# Changes to a minibinder against biotin carboxyl carrier protein

The starting design was an 85-residue helical minibinder that lay against its target through helices 3 and 4 and the loop joining them. The target was the biotin carboxyl carrier protein of bacterial acetyl-CoA carboxylase. All structures and binding changes described here were computed, not measured.

Target sequence: MDLEQLKSLLKAFDEHSLTELTLKKDDEKIIIRREPAQVAATHPVSPPIVTSATSMAAPGAAPHEQAAAEGEAKEEEGEYITSPFVGTFYRAPSPTAKPFVEKGEAVQSGQPLCIVEAMKLMNEIEAEFPCTILDILVENGKPVEYGQRLFKIKRG

Starting design: SMSIRELLDRMIRIMESSPKLSEAEYAEIYELLEQLARAAAGRDPEVEEMAYQMMRVIKGDMKKGLSKSTKRNMLKFLRYFRAQQ

Predicted complex (target, then binder):
């Protein structure tokens, strides 16, 4: 494999936003991997306790079923906070700062939620009313377009 | 007929005039942005792009009014490009 082929492969890898590409040819094997957000040097948080033997509380009403399936089938409705500018989405004011908000967090009117860096300027996007962040729809450092949904929210 | 500099100065003054602008003031800003895009076309692509982005924002929010953060961000853009004139 020569250098030009390698450059083309890397370009395709970046262009299609792949996370791992394996090329095997005869006795050669090339693996290209991209680590998503990496937490080097982070202290481990407590792992989930996987074996909790809580079985005893025999639930009184034992209808069991996995009837929970179709929960809000019509919950596609929701409110969204969208980007007013084309730019790059950031969840924190600096690479080392805590994110402005996390999934599940209740926020108040005027509270900053993210930054969209557009045309060389950092633009804070704030909540316009009290709401709860149901989901964060863009990864840190990724480009966003005008009107692109950044957060799914619920008033209150 | 107004220059890029004059258009930016006028829009900054309007946006600084009060915390909440009237619908008529937003319409005036929109017209000034149209003039800005024309004045920048072929000369200053960054100012032209900023004008179009701000026009989309104002068109979407003209009746409701801009949020405080969006207005602050737009004013930041206007001041940034004015300083480069």
């Amino acid at each position: 494999m020569d250098l030009e082929q390698l450059k083309s492969l890397l370009k395709a890898f970046d262009e299609h936003s792949l996370t791992e590409l394996t090329l095997k040819k005869d006795d050669e094997k090339i693996i290209i991997r991209r680590e998503p957000a990496q937490v080097a040097a982070t202290h481990p948080v407590s792992p989930p306790i996987v074996t909790s033997a809580t079985s005893m509380a025999a639930p009184g009403a034992a209808p069991h079923e996995q009837a929970a399936a179709e929960g809000e089938a019509k919950e596609e409705e929701g409110e969204y906070i969208t980007s007013p500018f084309v730019g790059t989405f950031y969840r924190a004011p600096s690479p080392t700062a805590k994110p402005f908000v996390e999934k599940g967090e209740a926020v108040q009117s005027g509270q900053p939620l993210c930054i969209v860096e557009a045309m060389k300027l950092m633009n804070e996007i704030e909540a316009e009313f009290p709401c709860t962040i149901l989901d964060i729809l863009v990864e840190n450092g990724k480009p966003v377009e005008y009107g692109q949904r950044l957060f799914k929210i619920k008033r209150g | 007929s107004m220059s890029i500099r004059e258009l930016l100065d006028r829009m900054i003054r309007i946006m600084e005039s009060s915390p909440k602008l009237s619908e008529a003031e937003y319409a005036e800003i929109y017209e000034l942005l149209e003039q800005l895009a024309r004045a920048a076309a072929g000369r200053d692509p960054e100012v032209e792009e900023m004008a179009y982005q701000m026009m989309r924002v104002i068109k979407g929010d003209m009746k409701k009014g801009l949020s405080k953060s969006t207005k602050r961000n737009m004013l930041k853009f206007l001041r940034y490009f004015r300083a480069q004139q």

On helix 3, binder E46 formed a salt bridge with target K120, while M50, Q53, R56 and V57 covered target loop residues F85, V86, M119 and Y146. Helix 4 met the target strand from L121 to E126, with binder N73 and K76 hydrogen-bonding to its backbone and R72 pairing with E126. Binder F77 packed against target F85, A118, M119, L121 and N123. Each candidate was made from, and compared with, the running best, initially this design.

## 1. E46W

E46W was predicted to diminish binding. The binder's glutamate had paired with target K120, and with tryptophan there the model could not place the binder reliably. A bulky, neutral ring cannot form that salt bridge, which may explain the setback. The change was dropped.

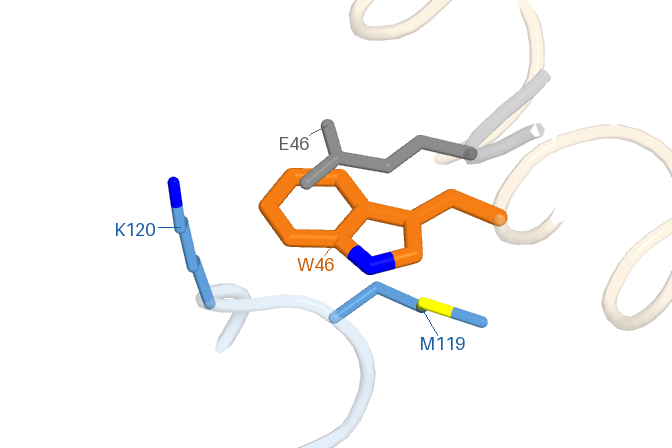
E46W near target M119 and K120, with the old side chain gray, the new one orange and target residues blue. These views use one predicted model apiece and draw its polar contacts as dashes; the description keeps to bonds found in a majority of the models.

## 2. E49I, R72I and N73R

With E49I, R72I and N73R, the binder was less likely to bind, by the model, and the set was discarded. Binder E49 had only grazed target M119, but R72 had paired with E126, and N73 had packed on F85 and N123 while bonding to the E124 backbone. No dependable pose emerged. Losing the polar links on helix 4 was a plausible cause, although no change was isolated.

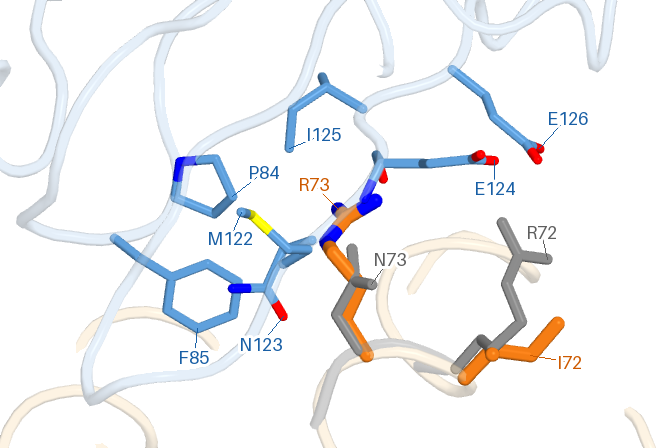
N73R and R72I overlaid on the earlier pose, near target F85, N123, E124 and E126.

## 3. S67P

S67P was predicted to be tolerated, with no real gain. Proline in the binder's loop rested against target E128 as serine had, suggesting that the hydroxyl was dispensable. The starting design remained the running best.

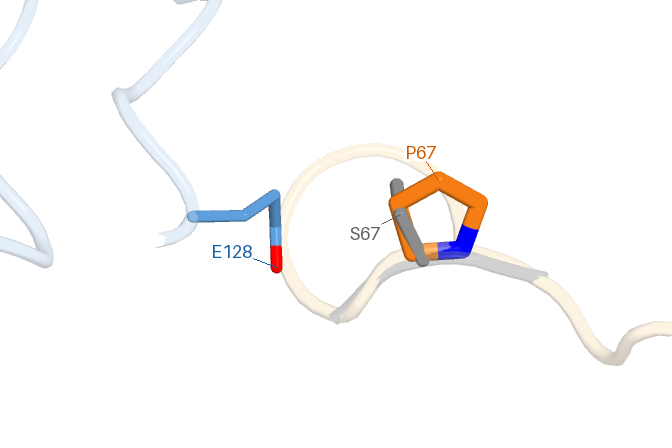
S67P beside target E128, with the old binder overlaid on the new pose.

## 4. K76N

K76N left predicted binding about the same and was not kept. The binder's lysine had hydrogen-bonded to the backbone of target M122, whereas the shorter asparagine only brushed L121, and the pose shifted. That bond therefore seemed nonessential.

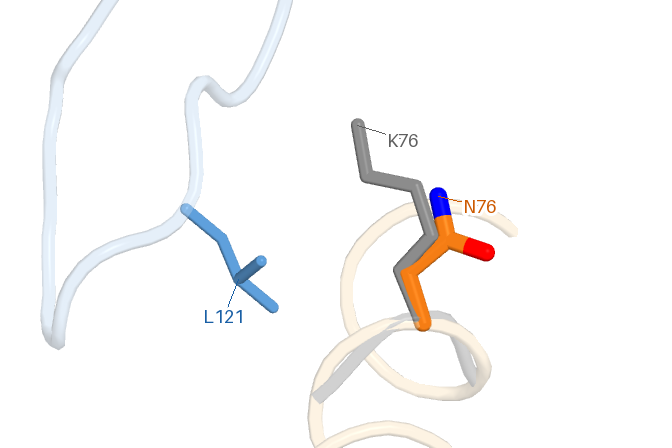
K76N beside target L121, with the old binder overlaid on the new pose.

## 5. K76R

The model predicted K76R to be damaging, so lysine stayed. Arginine preserved the charge, yet the binder, previously bonded here to target M122, had no reliable placement. Since asparagine had been tolerated, the larger guanidinium group may have been the problem.

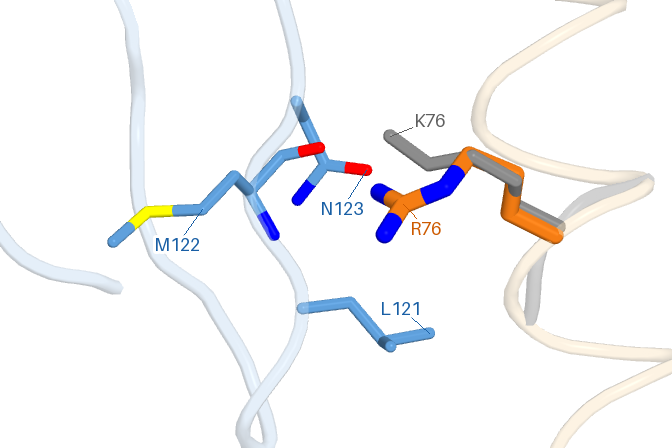
K76R overlaid on the earlier pose, near target L121, M122 and N123.

## 6. R56Q, R72Q and Y80E

Together, R56Q, R72Q and Y80E were predicted to diminish binding and were set aside. Binder R56 had packed on target Y146, R72 had paired with E126, and Y80 had covered L121. The candidate's pose was uncertain. Each change also made the binder more negative, perhaps a poor match for target E124, E126 and E128, but their effects could not be separated.

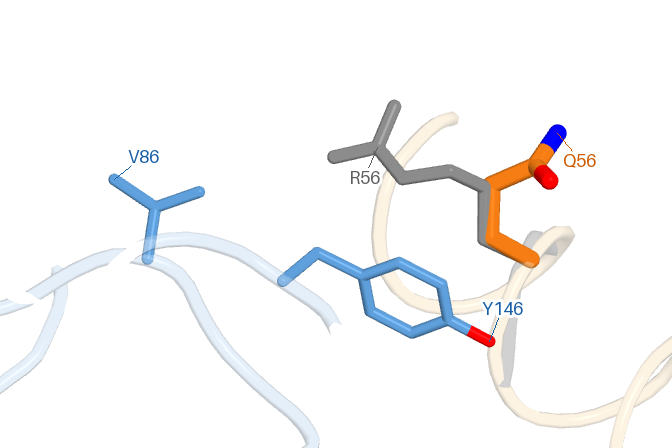
R56Q overlaid on the earlier pose, near target V86 and Y146.

## 7. Y80I

Y80I made the binder less likely to bind, by the model, and was not retained. Its tyrosine had lain against target L121, and isoleucine yielded no trustworthy pose. Hydrophobic character alone appeared insufficient, possibly because the contact needed the ring's reach and flat face.

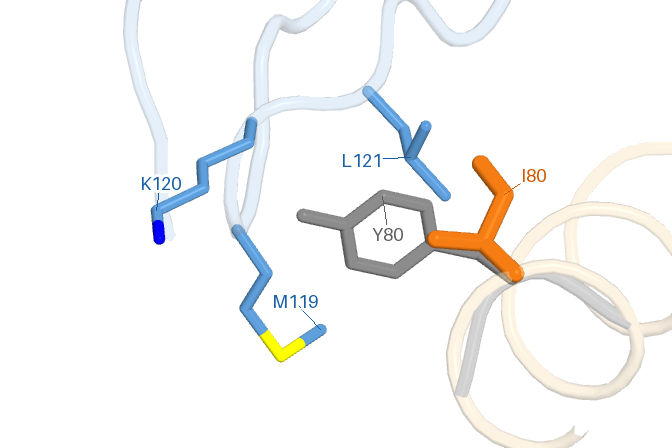
Y80I overlaid on the earlier pose, near target M119, K120 and L121.

## 8. K68R and K71H

The pair K68R and K71H was predicted to be advantageous and became the running best. Neither lysine on binder helix 4 had contacted the target steadily. R68 hydrogen-bonded to target S109 and made a backbone hydrogen bond with E128, while H71 stayed unengaged. Binder E46 also gained packing on target K120. The new bonds suggested a role for arginine, though it was not tested alone.

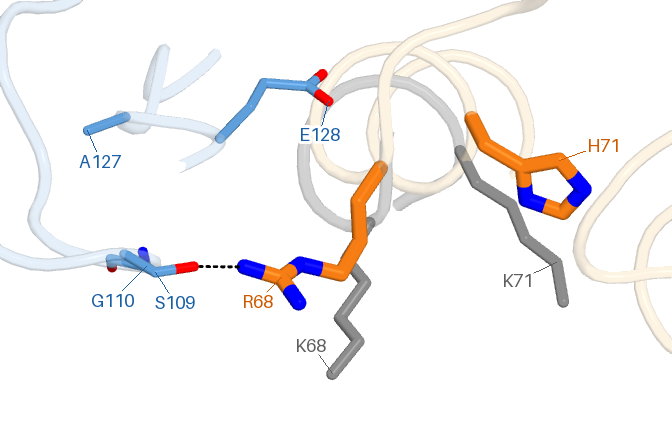
K68R and K71H near target S109, G110, A127 and E128.

## 9. V57P

V57P was predicted to boost binding and was carried forward. The binder's valine had packed on target F85 and Y146; proline retained Y146, and neighboring R56 gained a backbone hydrogen bond with it. Binder E46 lost its packing on K120, and S67 lost a hydrogen bond to E128. Proline usually disrupts helices, but here it may have adjusted helix 3 to meet Y146 better.

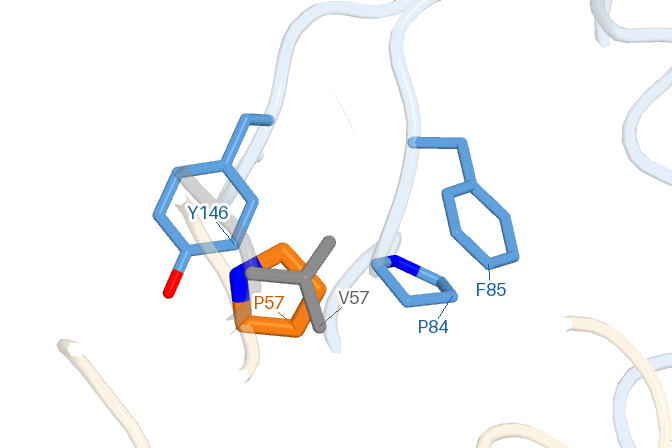
V57P near target P84, F85 and Y146.

## 10. F77I

With F77I, the binder was more likely to bind, by the model, giving a new running best. Isoleucine kept phenylalanine's contacts with target M119 and L121 but gave up F85, A118 and N123. Binder Y80 gained packing on target K120, while Q53 lost V86. The smaller side chain may have let helix 4 seat better, although the contacts alone did not explain the gain.

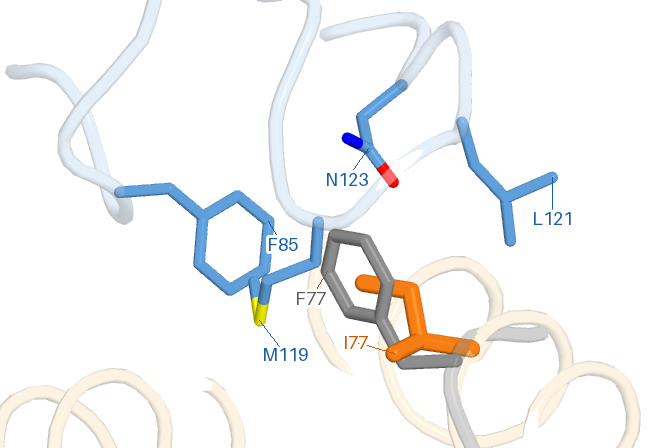
F77I among target F85, M119, L121 and N123, with the old binder overlaid on the new pose.

## 11. E46W, S67E and K76I

Combining E46W, S67E and K76I was predicted to be severely damaging, and none was kept. Binder E46 had paired with target K120, S67 had touched E128, and K76 had packed on L121 and bonded to M122. The model found no convincing pose. E46W had already been unfavorable alone, and E67 may have added repulsion from E128.

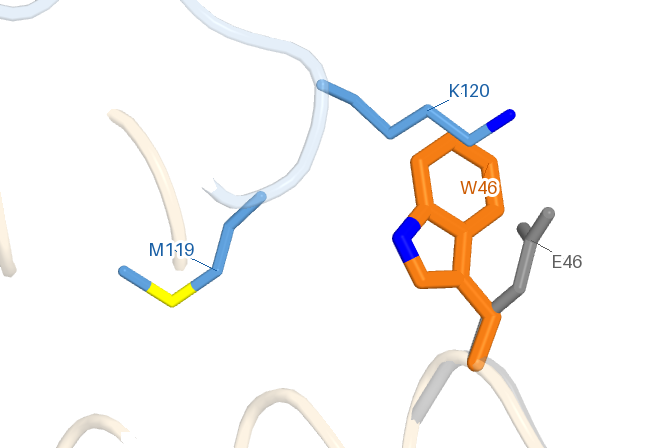
E46W overlaid on the earlier pose, near target M119 and K120.

## 12. S67P

On the updated binder, S67P was again predicted to be neutral. Proline simply took over serine's packing against target E128, and the running best stood.

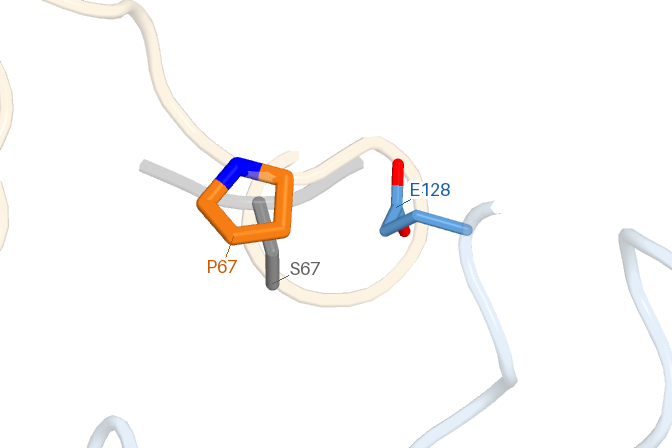
S67P beside target E128.

## 13. K63R, N73M and K76I

K63R, N73M and K76I were together predicted to diminish binding sharply and were discarded. Binder position 63 stayed off the interface. M73 packed on target P84, F85 and N123 but lacked asparagine's bond to the E124 backbone. I76 lost the M122 bond and scarcely reached L121. The pose shifted: binder S69 traded packing on E126 for a backbone hydrogen bond with E128, and Y80 left K120. Added nonpolar surface seemingly could not replace the bonds to the target backbone, though no single change could be blamed.

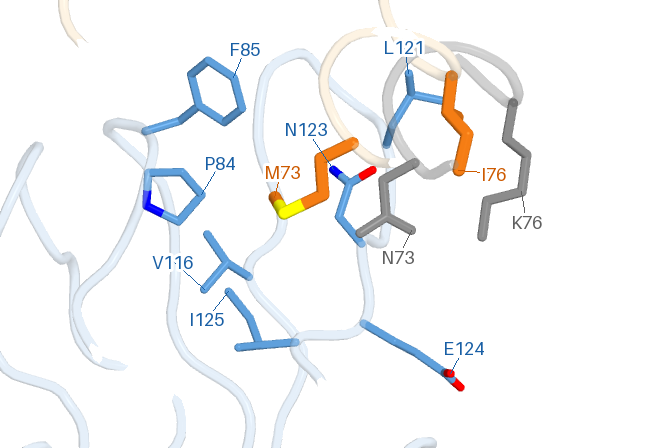
N73M and K76I near target P84, F85, L121, N123 and E124.

## 14. Y26L, K59R and S67P

Y26L, K59R and S67P were jointly predicted to be advantageous, and all entered the running best. Binder positions 26 (helix 2) and 59 (helix 3) had no steady target contact before or after, and P67 packed on E128 as serine had. The contacts did not explain the improvement. Because S67P alone had been neutral, the other changes probably contributed indirectly.

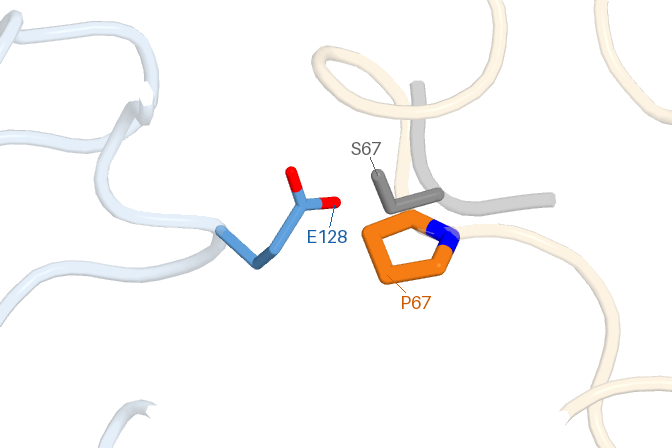
S67P beside target E128.

## 15. Q53L

Q53L left the binder less likely to bind, by the model, and was not adopted. Its glutamine had packed on target M119; leucine touched both M119 and V86, but the pose shifted. The branched side chain may have gained that contact at the expense of the wider fit.

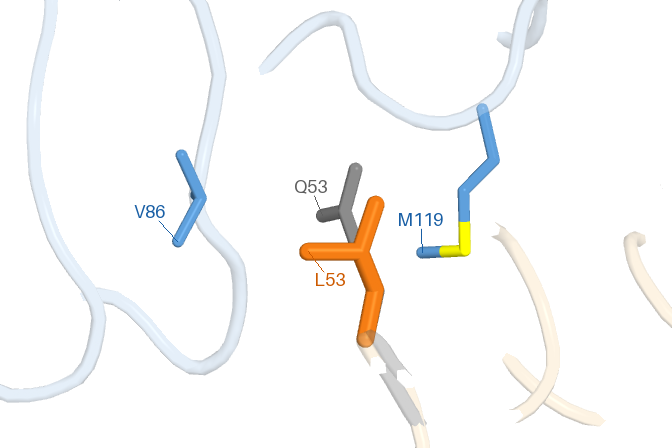
Q53L near target V86 and M119, with the old binder overlaid on the new pose.

## The resulting design and the target's preferences

Candidate 14 was the overall best, carrying Y26L, V57P, K59R, S67P, K68R, K71H and F77I. Its interface was modelled with confidence, and it was predicted to be far more likely to bind than the starting design.

Final design: SMSIRELLDRMIRIMESSPKLSEAELAEIYELLEQLARAAAGRDPEVEEMAYQMMRPIRGDMKKGLPRSTHRNMLKILRYFRAQQ

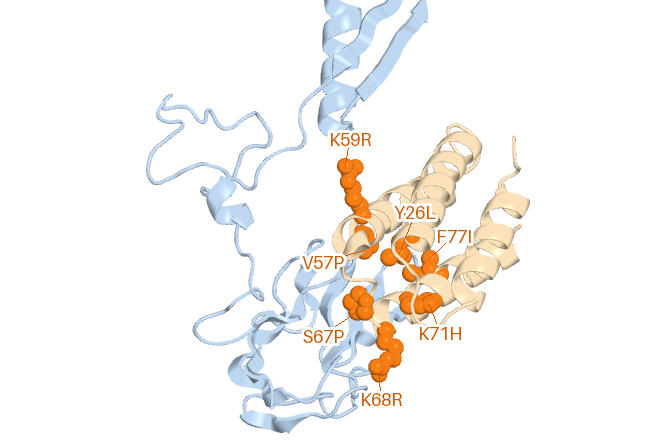
The final complex, with the target pale blue, the binder pale orange and side chains that differ from the start as orange spheres.

The predictions favored a largely nonpolar center over target F85, M119, L121 and Y146, supplied by binder M50, M54, P57, M74, I77 and Y80, with Q53 and R56 alongside. Position 57 favored proline over valine, 77 isoleucine over phenylalanine, and 80 tyrosine over isoleucine. Around this center they favored polar partners: acidic E46 for target K120 and, on evidence from combined changes, basic R72 for E126, N73 for the E124 backbone and R68 near E128. Binder S69 also bonded to the target backbone at E126. Position 67 accepted serine or proline, and 76 lysine or asparagine.

The predictions disfavored tryptophan at 46, leucine at 53 and arginine at 76, as well as combinations that removed the polar links of helix 4. Extra contacts alone did not ensure better predicted binding.